# Side-chain replacements in a minibinder for mitochondrial cardiolipin hydrolase

The target was mitochondrial cardiolipin hydrolase from Oomycota, possibly a single domain of the protein.

Target sequence: MGNCIRTDATQIGSGDSFVDVLFFPDPGMPCRKFHSGEGCTRKNCKSIHDQGSSLLTFLSYLKSARKTMDICVFTITCDEIADAVLDAHERGVKVRVITDDGQAKGKGSDIQKFIDAGIPTRDDNARTYMHNKFCIIDKTILMNGSFNWSRQAVVGNDENLVIHKGGPIIGRFDEHFENLWKKYEQ

Starting binder sequence: QEAPDEAEYEAAKEEFKKAIREKARKSPGDKAASERYKKLEKSTTADMKYFFRQGRPFLPFIFLLESLLQ

The two are predicted to dock like this:
Amino acid sequence: MGNCIRTDATQIGSGDSFVDVLFFPDPGMPCRKFHSGEGCTRKNCKSIHDQGSSLLTFLSYLKSARKTMDICVFTITCDEIADAVLDAHERGVKVRVITDDGQAKGKGSDIQKFIDAGIPTRDDNARTYMHNKFCIIDKTILMNGSFNWSRQAVVGNDENLVIHKGGPIIGRFDEHFENLWKKYEQ
Amino acid sequence: QEAPDEAEYEAAKEEFKKAIREKARKSPGDKAASERYKKLEKSTTADMKYFFRQGRPFLPFIFLLESLLQ
């Protein structure tokens, strides 16, 4: 039983690189107008206003990107997340995307939106799935876990996403991303 | 890090706005950059309000601020 068990004498989660952990599902999707500051005018809005949202926390980390965003995620179909990625690209963040070759490409898909925007996007062409779900921001922040970037994962699945800043783990994931990027060049 | 109280929230909000506006000021005549900074300020300010209401630490904003000050 390693250092993963919390006790009164030991605190897990405050190590060299640990920042936070997010758990899903959320109780619902966040209301765009409420959380943008515009104000929601819907009666009986079915989106969340004051409840906790791991998705909003996750999006806040994507918004923090200033230089680079390296995405290696099996499924990318959540429009809200794709919009945050596109917004980063528009801010001048150098975005790269690795996803699974089984992802639907075509009119309206989030992957096609990335391609149309000029975001370098590669997929695997192998017998095994590229099943990673991680993102490296500015070569310093790592978000990694079970969380696919899909609406199902946000509101329907039990997921975790661990957030790290700094430490040797960043270099290990950066090297892995670069290896996959090169592997999928063709 | 601990969730901010109201005074800490207001101070963090002002520090963030100052940093973004400084970046925009150093890009005179670049309308695209100015619009990007205005959009970033608006969205981040809304997110900070949400985190404050939820009692959440301001970690993503601290990271963004650090990046802006480079």

Every structure and effect described here came from computational prediction, and none was confirmed by experiment.

## Design 1

Replacing L with I at binder position 65 and S with A at position 67 was expected to enhance affinity over the starting binder. Both sit in helix 3. Position 65 made no lasting target contact in either form, while A67 rested against target R66 as S67 had. Alanine favors helices more than serine does, so it may have steadied this segment, although the contacts did not explain the gain. This design became the running best.

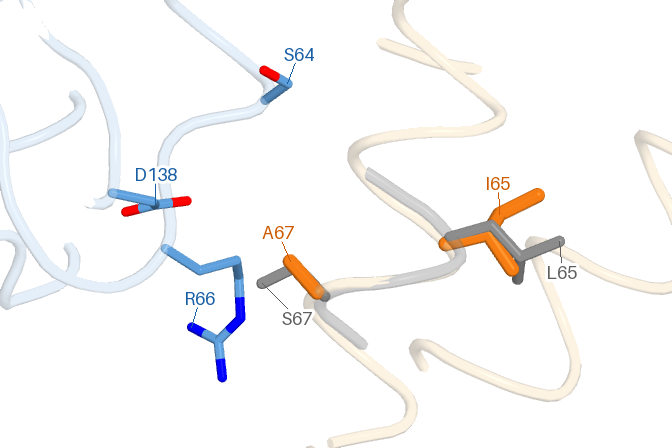
The S67A and L65I replacements near target S64, R66 and D138, with old side chains in gray, new ones in orange and target residues in blue. Only one of the repeated predictions is pictured each time, with dashes for its possible hydrogen bonds; the text follows the consensus of the predictions, so the two can differ.

## Design 2

With F to W at position 63 and Q to E at position 70, the binder was predicted to bind much more weakly than the running best. In helix 3, F63 had nestled against target V19, Y61, I141 and K165. The larger W63 kept these neighbors and also reached target S64. At the binder's C terminus, E70 lost the hydrogen bond that Q70 had made to target K67.

Salt bridges from binder K39 to target D87 and from binder E66 to target K165 also disappeared. The bigger ring may have shifted the binder, so reaching more of the target need not mean fitting it better. Neither replacement was kept.

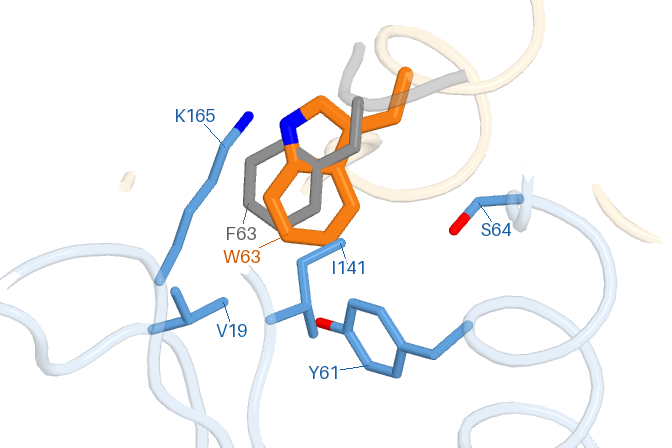
F63W beside target V19, Y61, S64, I141 and K165.

## Design 3

Two helix 2 replacements, S to Q at position 43 and F to Q at position 51, were expected to reduce affinity. S43 had grazed target K63, and Q43 only grazed K63 and D87. F51 had lain against target T57 and S60, whereas Q51 formed a hydrogen bond to T57. That bond may have been poor compensation for the surface an aromatic ring buries. The running best stood.

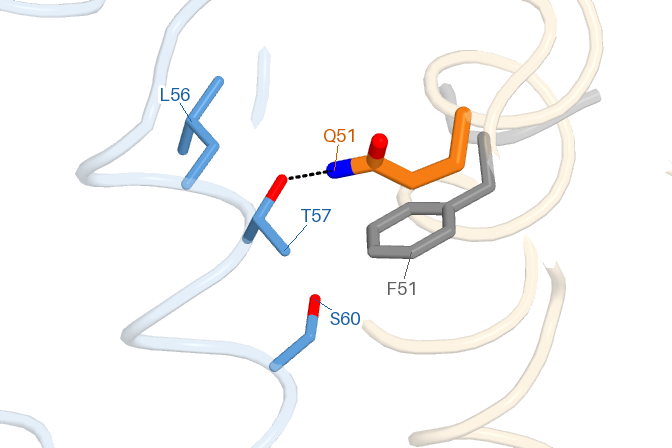
F51Q with target L56, T57 and S60.

## Design 4

This design combined A to I at position 24, A to R at 33, R to A at 36 and Y to F at 37, and it was predicted to bind more tightly. Position 24, in helix 1, stayed clear of the target. In helix 2, R33 reached where alanine had not, lying along target R91 and hydrogen bonding to its backbone. A36 gave up arginine's hydrogen bond to the backbone of target E90 but remained against E90 and R91. Y37 had only brushed target R66, while F37 settled against R91.

Binder K39 and L40 gained packing with target D87 and K63, respectively, and S43 formed a backbone hydrogen bond with target S36. Some packing by binder F51, L64 and L68 was lost. A closer fit around R91, whose long side chain offers nonpolar surface, was a plausible source of the gain. All four replacements entered the running best.

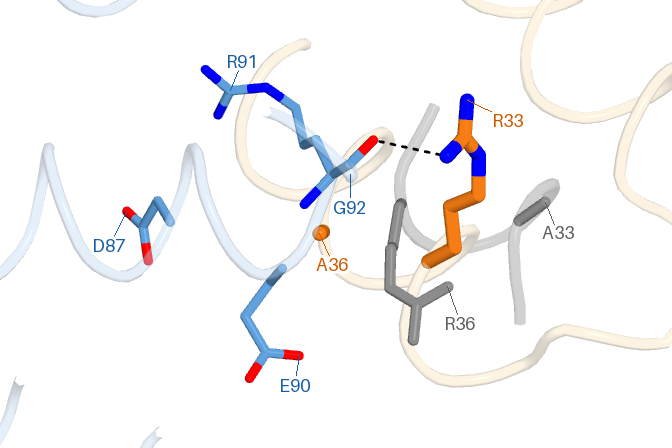
R36A and A33R near target D87, E90, R91 and G92.

## Design 5

Replacing K with D at position 39, Y with H at 50, L with W at 59 and P with A at 60 was expected to reduce affinity sharply. The binder could not be placed reliably, so only the old contacts offered clues.

In helix 2, K39 had formed a salt bridge with target D87, which aspartate would probably repel. Y50 had spanned target H35, H49, D50, Q51 and L56 and hydrogen bonded to the backbone of Q51 and S53, a reach histidine lacks. In helix 3, L59 had skimmed target V19 and Y61, and P60 had sat against S60 and Y61. Any of these changes could have mattered, and all were discarded.

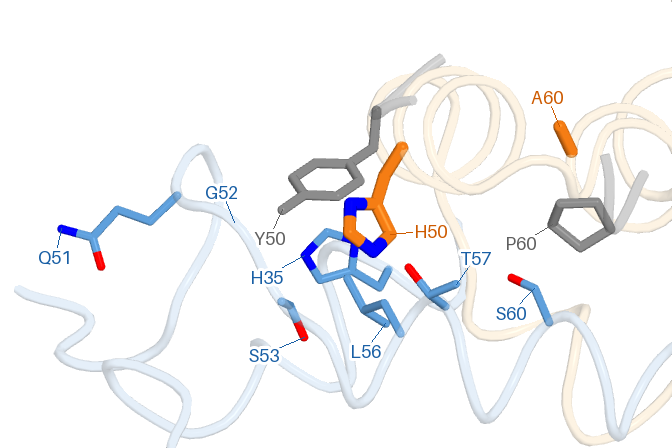
Y50H and P60A overlaid on the earlier pose, with target H35, Q51, S53, L56, T57 and S60.

## Design 6

Much weaker binding was predicted for F to K at position 61 with F to H at position 63, both in helix 3. K61 lost a faint contact with target S60. H63 kept target I141 but left V19, Y61 and K165, suggesting that a smaller, more polar ring covered this largely nonpolar patch poorly. Binder R56 gained a salt bridge with target D20 but lost its hydrogen bond to T57, and binder R33 and S43 also lost contacts. The running best was retained.

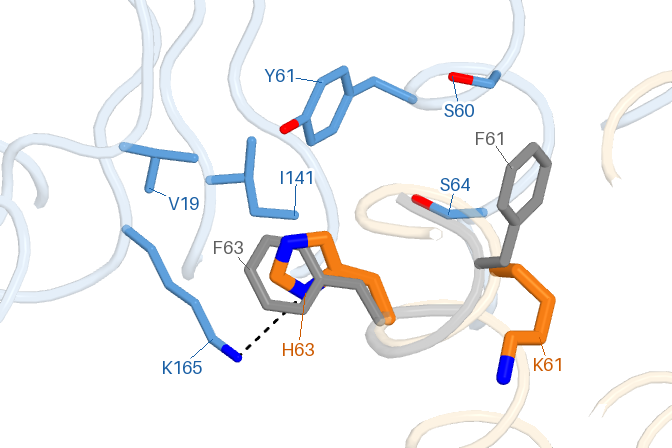
F63H and F61K among target V19, S60, Y61, S64, I141 and K165.

## Design 7

R to L at position 56 and L to V at position 64 were together expected to reduce affinity greatly. From the loop before helix 3, R56 had hydrogen bonded to target T57. The leucine side chain cannot do this and merely brushed T57. In helix 3, V64 kept the contact with target S64 and added R66, although valine is a poorer helix former than leucine. Farther away, binder K39 lost its packing with target D87, and binder S43 separated from target S36. The pair was dropped.

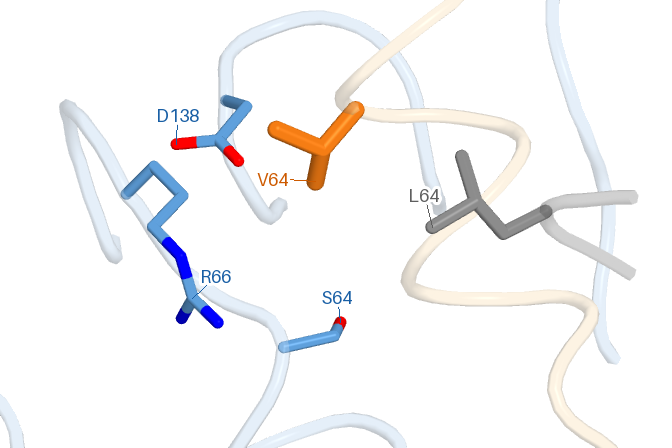
L64V near target S64, R66 and D138, with the old binder overlaid on the new pose.

## Design 8

A binder with K to S at position 42, A to L at 46, P to M at 60 and F to Y at 63 was predicted to bind far more weakly. No dependable binding arrangement emerged. In helix 2, K42 had lightly touched target S36, G37 and E38, and A46 had rested on H35. Larger side chains at 46 and 60 might have crowded target H35 and Y61, while Y63 would have brought a hydroxyl toward the patch around V19 and I141. These possibilities could not be separated, and nothing was carried forward.

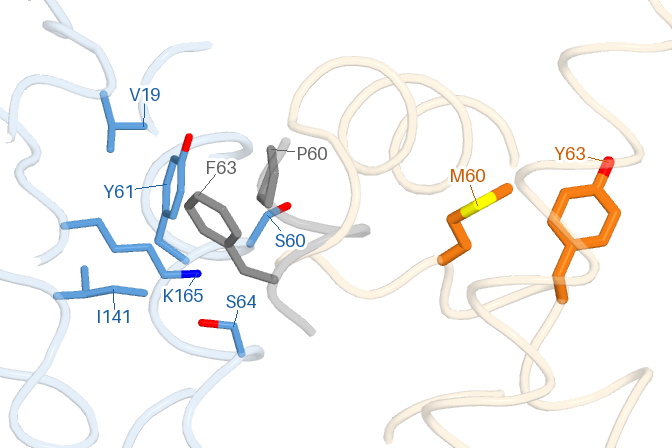
F63Y and P60M overlaid on the earlier pose, beside target V19, S60, Y61, S64, I141 and K165.

## Design 9

In helix 2, A to I at position 36 and D to E at position 47 were expected to reduce affinity severely. The binder's placement became uncertain. A36 had adjoined target E90 and R91. Arginine had also fitted there, so isoleucine's branching was a likelier problem than its size. D47 had formed a salt bridge with target K63, and glutamate, though equally charged, might have altered its geometry. Both replacements were set aside.

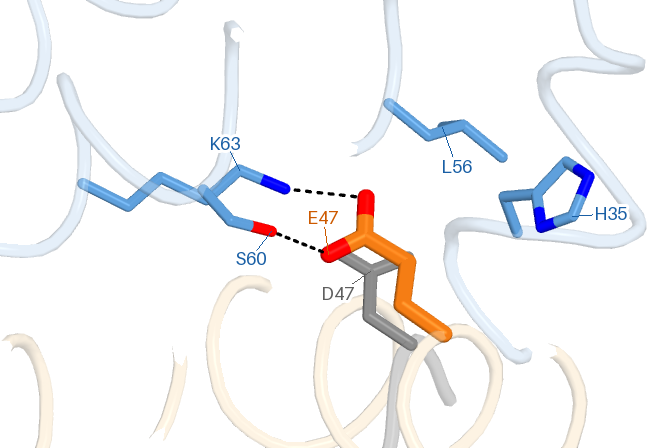
D47E near target H35, L56, S60 and K63.

## Design 10

The replacements R to S at position 33, T to D at 44 and L to F at 64 gave a design predicted to bind much more weakly. It had no trustworthy modelled position. In helix 2, serine would be too short to copy R33's contacts with target R91, and D44 put a charge where threonine had just reached target K63. In helix 3, F64 added bulk where leucine had met target S64. The cause remained unresolved, and the running best was unchanged.

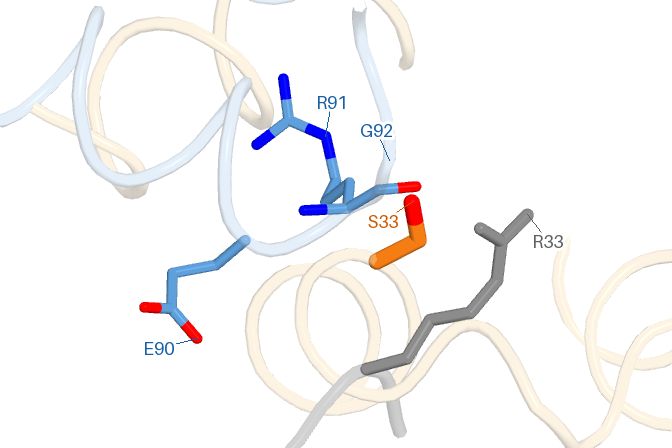
R33S overlaid on the earlier pose, with target E90, R91 and G92.

## Design 11

A large reduction in affinity was expected from R to V at position 33 with R to L at position 56. The prediction did not settle on a complex. These arginines, in helix 2 and the following loop, had hydrogen bonded to the target's R91 backbone and to T57, respectively. Neither nonpolar side chain could supply such a bond. L56 had also appeared in design 7, which added to the suspicion against it without isolating its effect. Both arginines stayed.

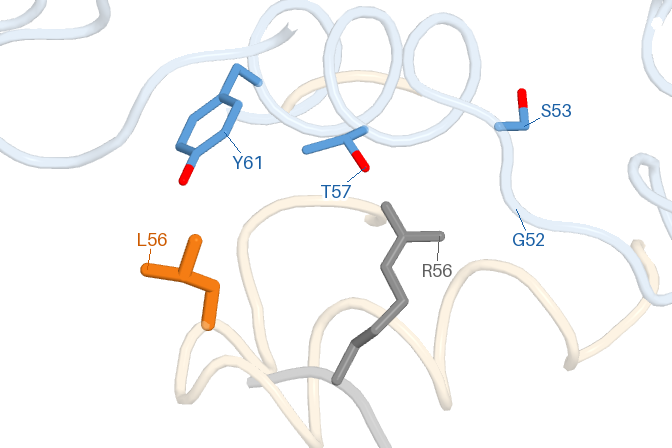
R56L overlaid on the earlier pose, near target G52, S53, T57 and Y61.

## Design 12

With Q to L at position 54 and Q to W at position 70, binding was predicted to be far weaker. The binder's location on the target was left in doubt. At the end of helix 2, Q54 had hydrogen bonded to the backbone of target D50, and terminal Q70 had lain against target R66. Large hydrophobic groups may have suited these polar surroundings poorly. Neither was adopted.

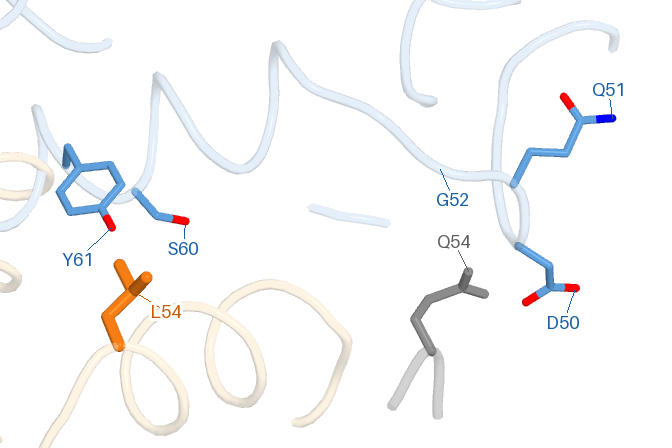
Q54L overlaid on the earlier pose, with target D50, Q51, G52, S60 and Y61.

## Design 13

Q to D at position 1, R to L at 33, A to Q at 36 and P to V at 60 were jointly expected to reduce affinity substantially. No reliable complex was obtained. N-terminal Q1 had only skimmed target V19. The other replacements disturbed firmer contacts: helix 2 against target E90 and R91, and the start of helix 3 against target S60 and Y61. Losing R33 or P60 was a recurring feature of poor predictions, but always alongside other changes. The running best stood.

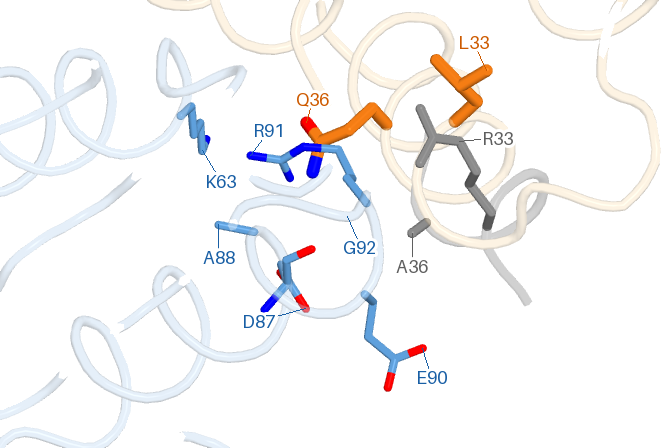
A36Q and R33L overlaid on the earlier pose, near target K63, D87, E90 and R91.

## Design 14

After F to L at position 37 and L to A at position 68, the design was predicted to bind much more weakly. In helix 2, L37 still lay against target R91. In helix 3, A68 lost leucine's slight contact with target R66, and elsewhere binder S43 lost its hydrogen bond to target K63. A flat ring may cover arginine better than leucine does, but these modest changes did not fully explain so large an effect. The replacements were not kept.

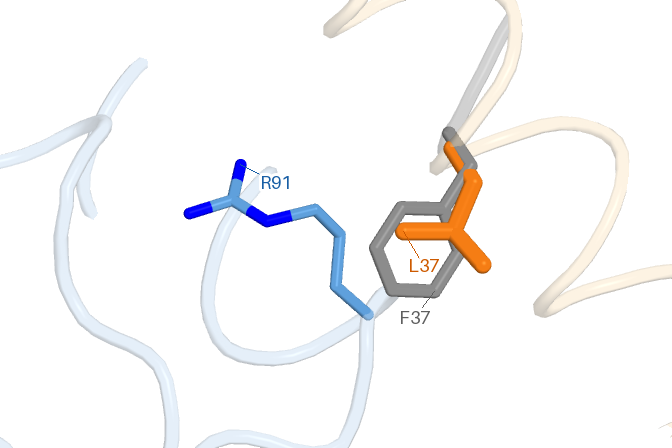
F37L beside target R91.

## Design 15

Affinity was expected to fall steeply with K to T at position 42, D to I at 47 and L to F at 59. The binder could not be positioned with any certainty. K42 in helix 2 and L59 in helix 3 had made only glancing contacts, around target G37 and V19, respectively. Removing the helix 2 salt bridge between D47 and target K63 was the most evident chemical cost, though its share was unknown. The running best remained.

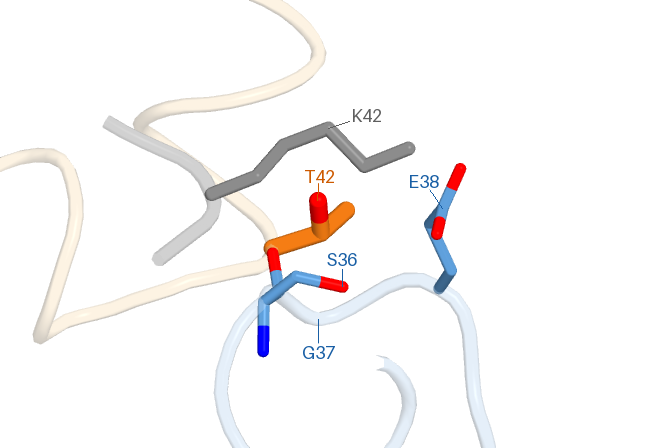
K42T overlaid on the earlier pose, near target S36, G37 and E38.

## Design 16

Replacing A with L at position 12, A with K at 32 and S with E at 43 was expected to enhance affinity greatly. Position 12, in helix 1, had no persistent target contact before or after. In helix 2, K32 newly brushed target E90. S43 had contacted target S36 and hydrogen bonded to K63, whereas E43 formed a salt bridge with K63, joining binder D47 at that lysine.

The gain came despite E43 lying near the like-charged target D87, and despite lost contacts from binder A46 to target H35 and from binder A67 to target R66. Neutral glutamine had only grazed K63 in design 3, so charge pairing was a plausible explanation, although E43 was never tested alone. This design became the running best.

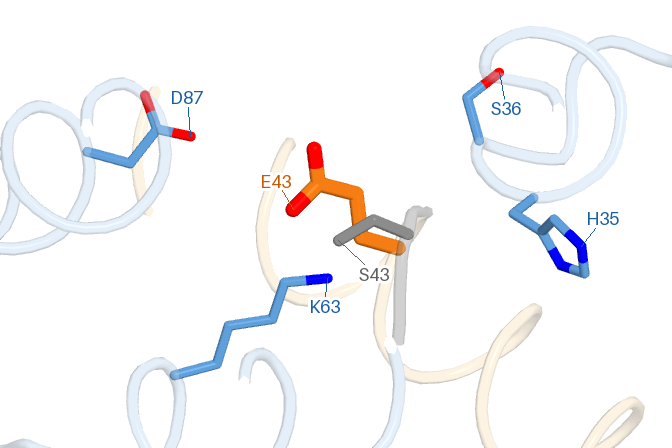
S43E with target H35, S36, K63 and D87.

## Design 17

K to A at position 23 with Q to N at position 54 was predicted to leave affinity essentially unchanged. In helix 1, K23 had pressed against target R66, and alanine removed the close pairing of positive charges along with most of the contact. In helix 2, the shorter N54 lost the hydrogen bond to the target's D50 backbone and only grazed that residue. The effects may have cancelled, or both may have been small. The running best was kept.

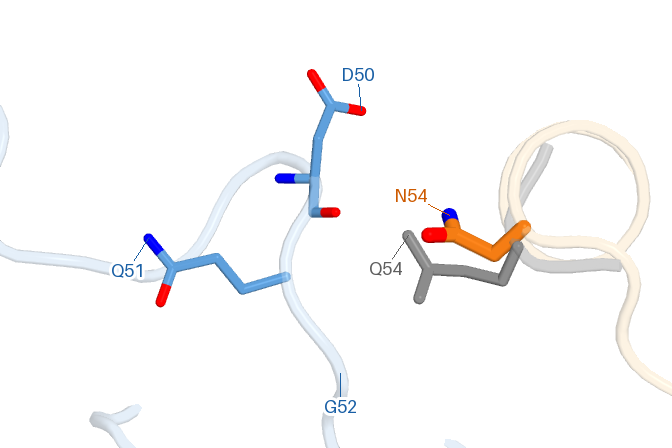
Q54N near target D50, Q51 and G52.

## What the predictions favored

Design 16 was the best overall, carrying the replacements from designs 1, 4 and 16. Its interface was modelled with confidence, and it was predicted to bind far more tightly than the starting binder.

Final binder sequence: QEAPDEAEYEALKEEFKKAIREKIRKSPGDKKRSEAFKKLEKETTADMKYFFRQGRPFLPFIFLIEALLQ

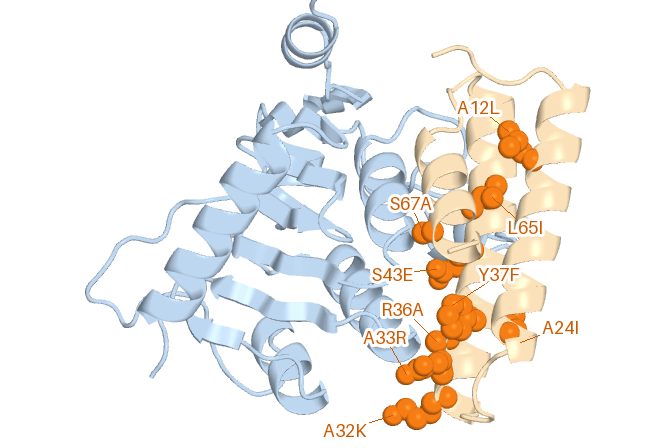
The whole final complex, with the target in pale blue, the binder in pale orange and side chains that differ from the start as orange spheres.

Because replacements always came in groups, each positional preference was an inference. Along helix 2, the predictions favored complementary charges: binder E43 and D47 at target K63, and binder K39 at target D87. Around target E90 and R91, they favored a long R33, a small A36 and an aromatic F37. Binder Y50 provided both a ring and hydrogen bonding near target H35, Q51 and S53, while F51 and the hydrogen bond donor R56 engaged target T57.

In helix 3, they favored a compact P60 against target S60 and Y61, and phenylalanine at 63 against target V19, Y61, I141 and K165. Binder E66 paired with target K165, and nonpolar L64, A67 and L68 lined target S64 and R66.

The predictions argued against larger or more polar rings at binder position 63, replacing P60, and removing the arginines at 33 and 56. They also disfavored designs that reversed the charge at 39, altered D47, gave up the rings at 37, 50 or 51, or put large hydrophobic side chains at the polar positions 54 and 70.